# Design review: a nanobody against a GNAT family acetyltransferase

An exposed strand offers backbone hydrogen bonds, but the helix beside it mixes nonpolar side chains with glutamates that are costly to strip of water. That is the chemical problem at this site on a GNAT family acetyltransferase from Actinomycetes. All structures and binding outcomes here are computed, and none is measured.

Target sequence: MHLEMTLIDSAAQSARWVQKPFGNTRGFNPNWWVGSAKSPAVWCSVTDAAMGEVARAQVKTRSLVGVAYPTRRVPVGGATEIHLLEVREDLRRGCRGIGRAVVAMLEEAFPGPLLALSLDATSDGFWRRLGWNEHDHEDAAGRRAEGARPPANLFESVRS

Starting nanobody: QVKLQESGGGLVQPGESLTLSCAVSVRNFIARRMGWYRQAPGKQREMVASITIGGYRIYLDSVKGRFTVSRDNTKNTVKLQMNSLKPEDTAIYYCNAAININGERHDYWGQGTQVTVSS

The predicted pose of the binder on its target:
């Protein structure tokens, strides 16, 4: 697998909303950038020499994603968040290596630590297998005691 | 001590090519990542191209297809082949290396080399 990442600087595109950051490869959510382009972000396209575009990511560079997670300190000016990470639909089955490789590339491309919200058990498993630090939402214990759906788990990249 | 030394900058015409090179002098360590950043007057420093010890390459969109980054792990050297140069590529180019020392990641920078593409 010979992966290459292209960083698409959103500042160079300057529109407040709805910029088309990616080409027309099928098998990706066509609407991820709609309504989410109001904060500083870098869009990432990952290509393989044989398979073409295999993954996409969005990194928010001034995110407030950690503020509700008391075991995580949000730096002044916001955190670096992997907000979108998507492997092409036909490559998701039996191919755990692409997602892992993309995260490794993002860790090298952006100053750390990186944060990611996990919205379901499948993505929880992905981040746990990477060995990222897991942080509980401040409301998690209360919502669990009430039988409510727990808030999303926050994951943080391990840095030396 | 870690020292980075860039070479290969200069003045060229649009459409011409340059090769930047950077040697990383460090005892008993290999850089996890080496790469190139640039800074034009009045602008912030931006990553241009990067290559990890595992060979993953990361490029700024505006240079994709024109620039190629490569490394030689035995010499701890990183190169940037810059083809089809444009006036907007004019900047000081800085070599960068990320090295793990005692379990901590440190970033080191060269002094920069000027690339000027005449308009």
């Amino acid at each position: 697998m010979h992966l290459e990442m292209t960083l698409i600087d959103s500042a160079a595109q300057s529109a407040r909303w709805v910029q088309k950051p990616f080409g027309n490869t099928r098998g990706f959510n066509p609407n991820w950038w709609v309504g989410s382009a109001k904060s500083p972000a870098v869009w990432c396209s990952v290509t393989d020499a044989a398979m073409g575009e295999v993954a996409r990511a969005q990194v928010k560079t001034r995110s407030l994603v950690g503020v509700a997670y008391p075991t995580r300190r949000v730096p002044v000016g916001g955190a670096t968040e992997i907000h979108l990470l998507e492997v092409r639909e036909d490559l998701r089955r039996g191919c755990r290596g692409i997602g892992r490789a993309v995260v490794a590339m993002l860790e090298e491309a952006f100053p750390g630590p990186l944060l990611a919200l996990s919205l379901d058990a499948t993505s929880d498993g992905f981040w746990r297998r990477l060995g990222w630090n897991e942080h509980d939402h401040e409301d998690a214990a209360g919502r669990r005691a009430e039988g409510a759906r727990p808030p999303a788990n926050l994951f943080e990249s391990v840095r030396s | 001590q870690v020292k980075l030394q860039e070479s290969g900058g200069g003045l060229v015409q649009p459409g011409e090519s340059l090769t930047l090179s950077c040697a990383v002098s460090v005892r008993n360590f290999i850089a996890r990542r080496m790469g190139w950043y640039r800074q034009a007057p009045g602008k912030q420093r931006e990553m241009v191209a990067s290559i990890t010890i595992g060979g993953y390459r990361i490029y700024l969109d505006s240079v994709k297809g024109r620039f190629t980054v490569s490394r030689d792990n035995t010499k701890n050297t990183v190169k940037l082949q810059m083809n089809s140069l444009k006036p907007e590529d004019t900047a000081i180019y800085y070599c960068n290396a990320a090295i793990n020392i005692n379990g901590e990641r440190h970033d080191y920078w060269g002094q920069g080399t000027q690339v000027t593409v005449s308009s």

Residues are numbered sequentially along each chain, not by an antibody convention. At the start, the binder's CDR2 runs alongside target Met5 and Leu7, while arginines from CDR1 and CDR3 meet target Glu108. Each variant is made from the running best, initially this starting design, and compared with it. All substitutions are in the binder.

1. With Tyr56 to Lys and Tyr59 to Leu, both in CDR2, predicted affinity falls. Tyr56 rests against target Leu3 and Met105, and Tyr59 against target Glu4. The variant cannot be placed reliably. A charge on the nonpolar patch may be responsible, but the substitutions are not separated, and neither is kept.

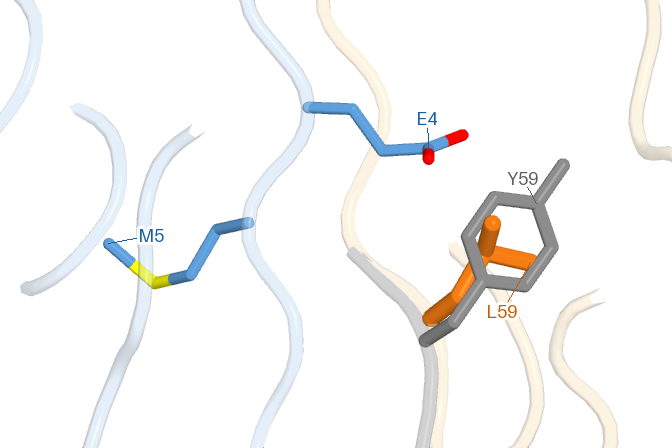
Tyr59 to Leu, with the old side chain in gray, the new one in orange, and target Glu4 and Met5 in blue. In every panel, a dashed line is a polar contact in that particular model; only those that persist from model to model count as bonds in the text.

2. Arg57 to Glu, in CDR2, is predicted to impair binding. Arg57 makes a backbone hydrogen bond with target Met5, whereas the variant has no dependable binding geometry. Repulsion from nearby target Glu4 is a plausible cause, and Arg57 stays.

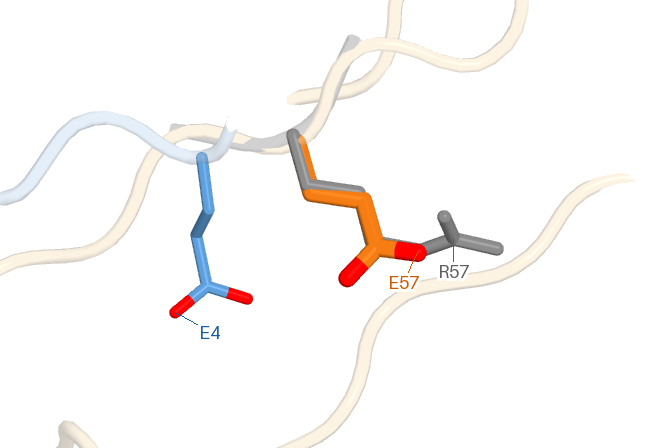
Arg57 to Glu near target Glu4, with the variant laid onto the earlier pose.

3. Combining Thr52 to Leu and Tyr56 to Phe in CDR2 with Asp107 to Gln in CDR3 increases predicted affinity greatly. Leu52 keeps the contact with target Glu108 and adds target Met105, while Phe56 extends to target Ala101. Arg57 gains a backbone bond to target Leu3, and Gln107 has no steady partner. Better nonpolar coverage of the helix is a likely explanation, though no substitution is isolated. All three enter the running best.

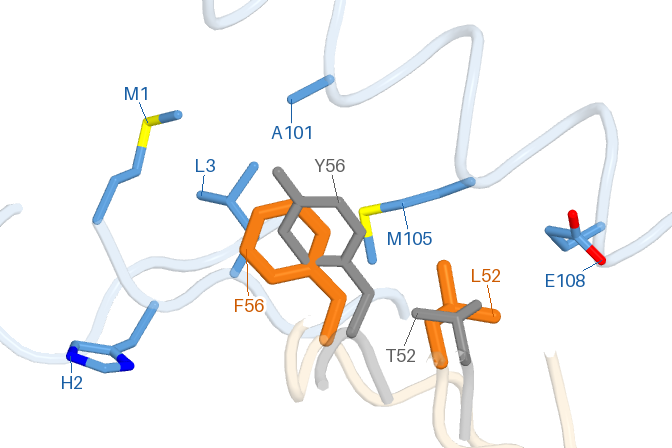
Tyr56 to Phe and Thr52 to Leu, with target Leu3, Ala101, Met105 and Glu108.

4. For Arg57 to Val, the predicted effect is negative. Valine preserves the backbone bonds to target Leu3 and Met5 and adds contact with target Glu4, so the contacts do not explain the loss. Arginine remains.

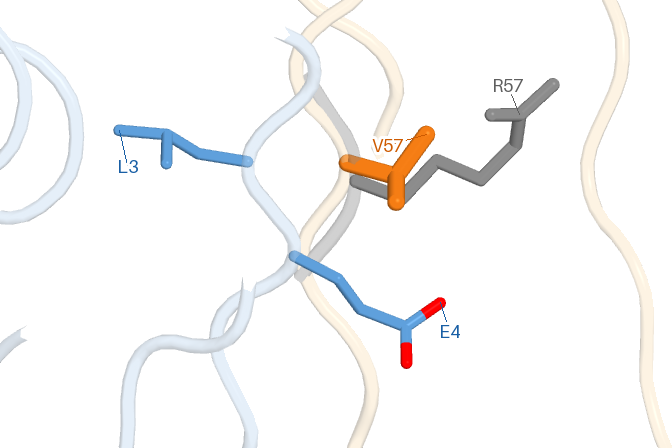
Arg57 to Val beside target Leu3 and Glu4.

5. With Gly54 to Asn in CDR2 and Asn96 to Ser at the base of CDR3, predicted affinity rises. Neither position touches the target steadily, before or after. Binder Phe56 now reaches target His2, which suggests an indirect effect on loop shape. Both substitutions are carried forward.

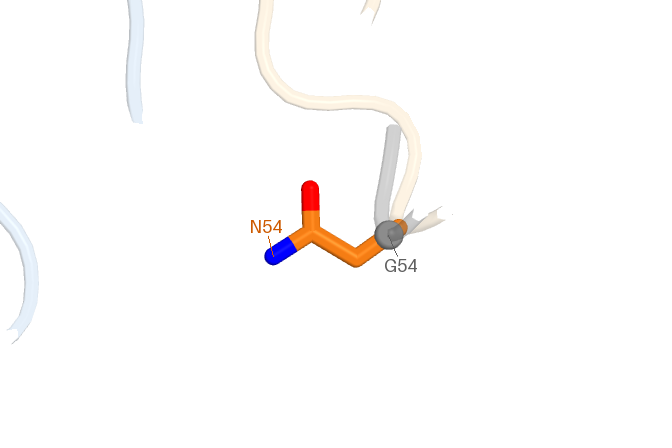
Gly54 to Asn, with no target residue close enough to draw.

6. The variant with Arg33 to Tyr in CDR1 and Leu52 to Lys is predicted to bind far more weakly. Arg33 forms a salt bridge with target Glu108 and bonds to its backbone, while Leu52 covers target Met105. No convincing complex forms, perhaps partly because lysine brings a charge to that methionine. The pair is dropped.

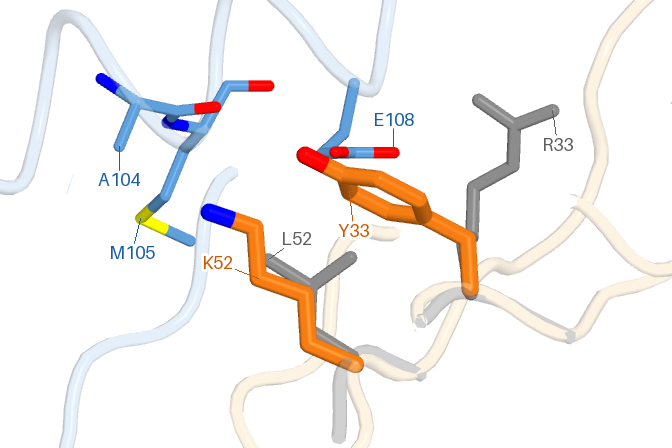
Leu52 to Lys and Arg33 to Tyr, laid onto the earlier pose near target Ala104, Met105 and Glu108.

7. Arg32 to Leu in CDR1, with Leu52 to Asn and Ile58 to Pro in CDR2, decreases predicted affinity sharply. The original residues supply a salt bridge to target Glu108 and nonpolar contacts with target Met5, Leu7, Met105 and Ala109. Proline may also distort the paired strand, but the variant's placement is too uncertain to tell. The running best stands.

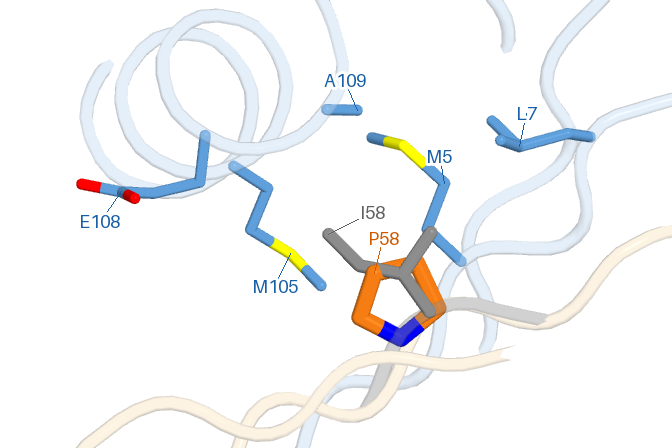
Ile58 to Pro, laid onto the earlier pose among target Met5, Leu7, Met105 and Ala109.

8. Leu52 to His is predicted to impair binding severely. Histidine still meets target Glu108 but loses target Met105. Binder Phe56 also leaves target His2 and Leu3, and Arg57 loses its backbone bond to the latter. A polar ring apparently fits poorly here and unsettles its neighbours, so leucine is retained.

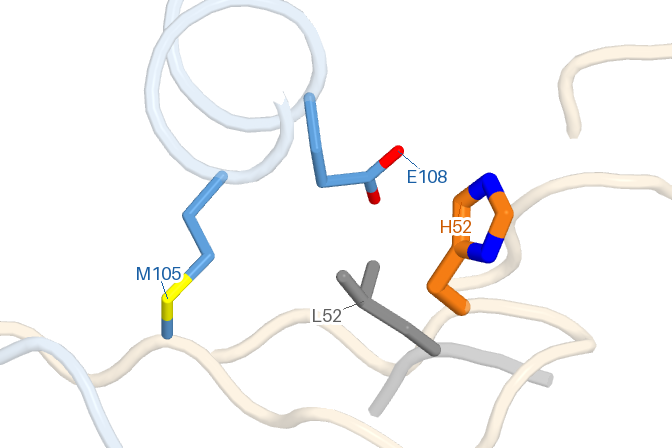
Leu52 to His against target Met105 and Glu108.

9. Tyr59 to Trp leaves predicted affinity about the same. The backbone bonds to target Met5 and Leu7 persist, and a hydrogen bond replaces the packing against target Glu4. Binder Leu52 loses target Met105, so gains and losses may cancel. Tyrosine stays.

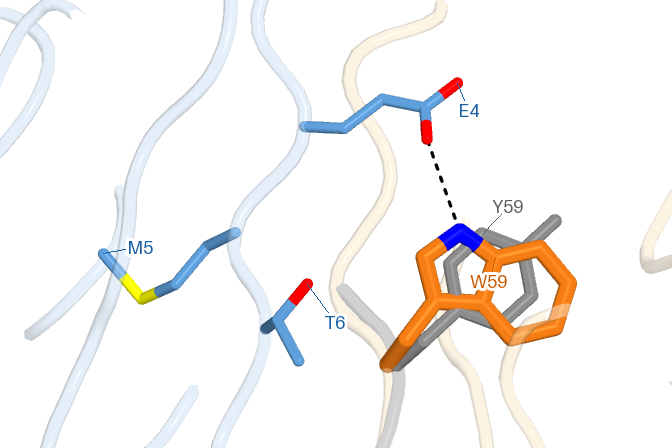
Tyr59 to Trp with target Glu4, Met5 and Thr6.

10. With Arg33 to Tyr and Leu52 to Val, predicted affinity falls steeply. Tyrosine lies against target Glu108 without arginine's salt bridge or hydrogen bond. Valine only grazes that glutamate and misses target Met105, suggesting that reach matters at position 52, although either substitution could contribute. Neither is adopted.

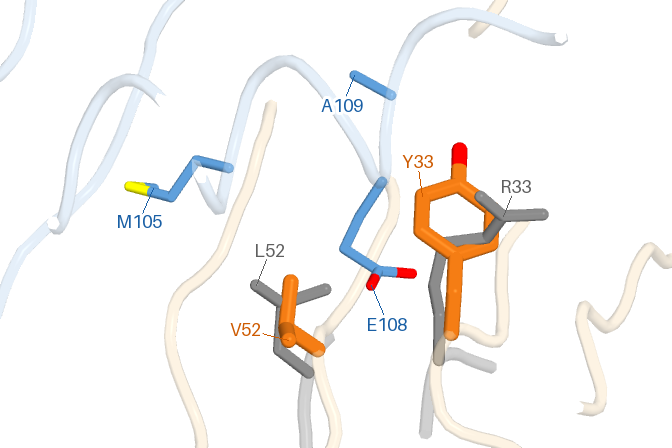
Arg33 to Tyr and Leu52 to Val near target Met105, Glu108 and Ala109.

11. Together, Leu52 to Ser, Arg57 to Ser and Tyr59 to Phe have a strongly negative predicted effect. The old residues span the target's helix and strand, and the variant finds no trustworthy position on either. Losing Leu52 is a reasonable suspect given variant 8, but is not isolated here. The set is discarded.

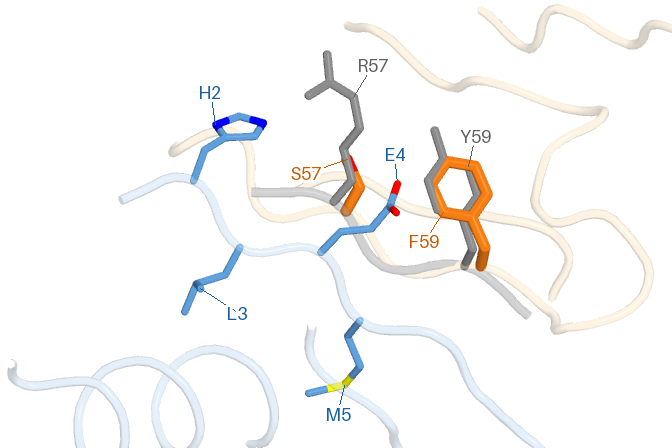
Tyr59 to Phe and Arg57 to Ser along target His2 through Met5.

12. A variant carrying Phe56 to Ser, Arg57 to Asn and Tyr59 to Leu is predicted to bind much more weakly. Phe56 covers target Met1, His2, Leu3 and Met105, a surface that serine is probably too small to span. No reliable complex is available to confirm this, and the running best is unchanged.

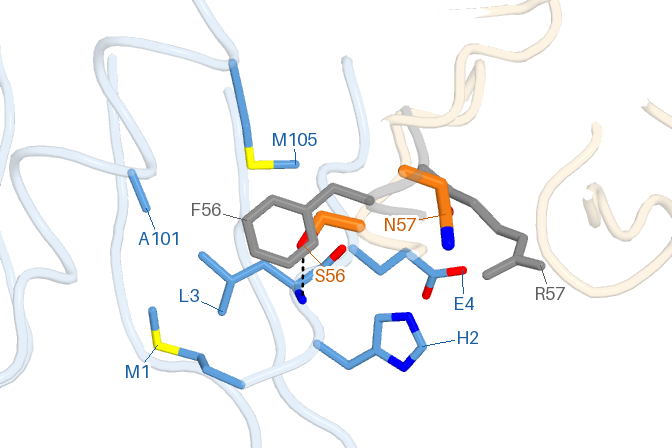
Phe56 to Ser and Arg57 to Asn with target Met1 through Glu4, Ala101 and Met105.

13. For Phe56 to His, the predicted effect is roughly neutral. Histidine gives up target Met1, keeps target His2, Leu3 and Met105, and hydrogen-bonds to the backbone of target Leu3. A polar ring seems tolerable when it finds a partner, but phenylalanine remains.

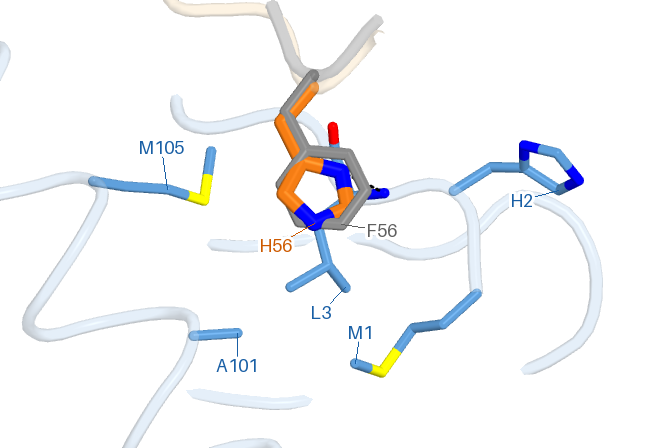
Phe56 to His among target Met1, His2, Leu3 and Met105.

14. With Arg33 to Ser, Arg57 to Leu and Tyr59 to Arg, predicted affinity holds about steady. Ser33 hydrogen-bonds to target Glu108 in place of the salt bridge, Leu57 touches target Glu4, and Arg59 pairs with its charge. The strand's backbone bonds survive. Framework Tyr37 gains a bond to the backbone of target Glu108, while Leu52 loses target Met105. These changes may offset one another, and none is kept.

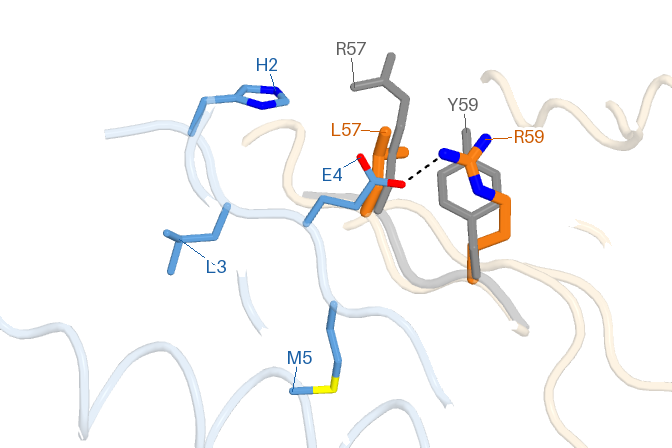
Arg57 to Leu and Tyr59 to Arg beside target His2 through Met5.

15. Arg33 to Gly is predicted to improve binding. The salt bridge disappears, and glycine scarcely meets target Glu108. However, binder Tyr37 takes over the bond to that residue's backbone and contacts target Pro111, while binder Met47 gains target Leu7. Removing the long side chain probably lets the framework settle closer. Gly33 joins the running best.

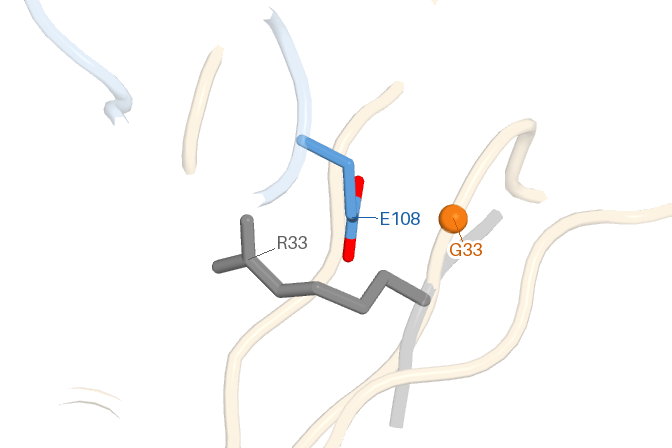
Arg33 to Gly next to target Glu108.

16. With Gly33 to His, predicted affinity decreases. Histidine makes its own hydrogen bond to target Glu108, but binder Tyr37 and Ser50 lose theirs, and Tyr37 leaves target Pro111. Bulk here appears to cost more than the direct contact returns, so glycine stays.

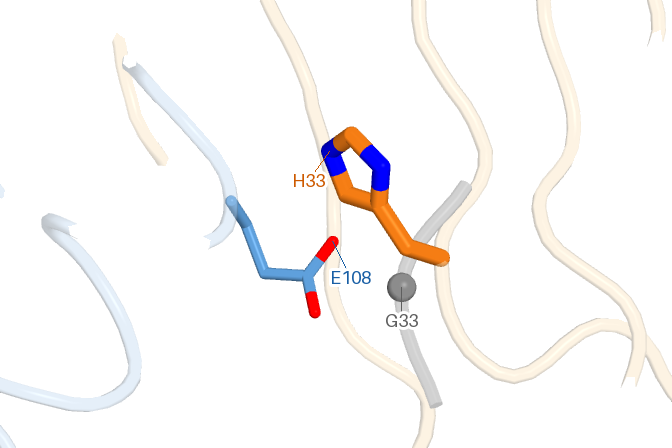
Gly33 to His next to target Glu108.

17. Ser50 to Gln, Phe56 to Leu and Tyr59 to Leu, all in CDR2, are predicted to impair binding greatly. Gln50 loses serine's hydrogen bond to target Glu108, and Leu56 no longer reaches target Met1 or His2, while Leu59 keeps tyrosine's contacts. Binder Tyr37 also disengages, possibly through crowding by glutamine. New salt bridges from binder Arg32 and Arg57 evidently do not compensate, and the variant is set aside.

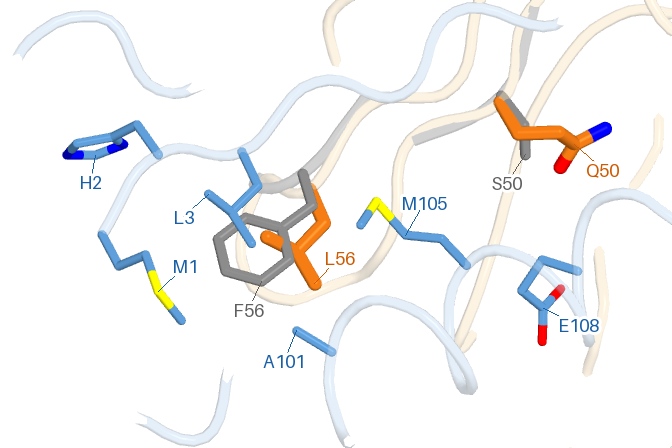
Phe56 to Leu and Ser50 to Gln with target Met1, His2, Leu3, Met105 and Glu108.

18. With Tyr59 to Gly and, in CDR3, Arg105 to Tyr, predicted affinity falls a long way. Tyr59 pairs with the target strand, while Arg105 forms a salt bridge with target Glu108 and hydrogen-bonds to target Glu107 and Ser160. Neither replacement holds a steady contact, and the binder shifts, perhaps because two anchors weaken at once. Neither is carried forward.

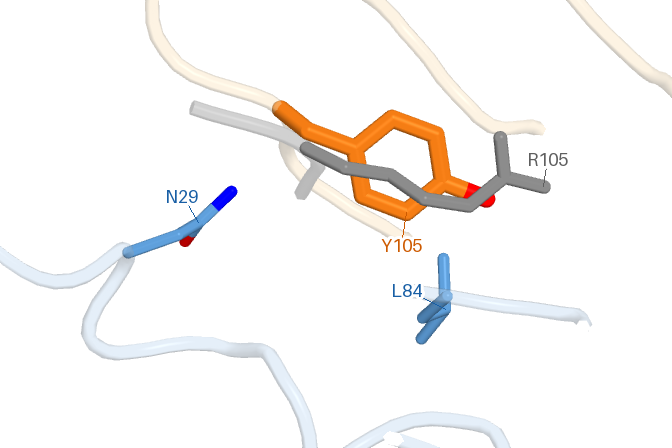
Arg105 to Tyr near target Asn29 and Leu84, with the old binder laid onto the new pose.

The best design overall is variant 15, which is predicted to bind far more tightly than the start and has a confidently modelled interface. It carries Arg33 to Gly, Thr52 to Leu, Gly54 to Asn, Tyr56 to Phe, Asn96 to Ser and Asp107 to Gln.

Final nanobody: QVKLQESGGGLVQPGESLTLSCAVSVRNFIARGMGWYRQAPGKQREMVASILINGFRIYLDSVKGRFTVSRDNTKNTVKLQMNSLKPEDTAIYYCSAAININGERHQYWGQGTQVTVSS

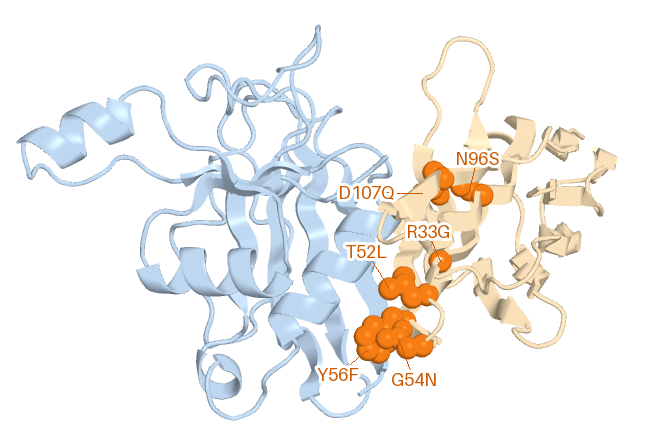
The whole final complex, with the target in pale blue, the binder in pale orange, and side chains that differ from the start as orange spheres.

The predictions favor a binder that pairs its backbone with the target strand through positions 57, 59 and 61, and covers the nonpolar surface around target Met105 with Leu52, Ile58 and a ring at 56, either Phe or His. Position 59 accepts Tyr or Trp, and Arg in one combination. At 57, Arg fares better than Glu or Val.

Around target Glu108, they favor glycine at 33, hydrogen bonds from Tyr37 and Ser50, and a salt bridge from Arg105. Additional salt bridges do not necessarily raise predicted affinity. The clearest things to avoid are bulk at 33, an acid at 57 and the loss of Leu52, since every variant replacing it is predicted to bind far more weakly. Proline at 58, glycine at 59, glutamine at 50, tyrosine at 105 and a non-aromatic residue at 56 also look risky, though each appears only alongside other substitutions.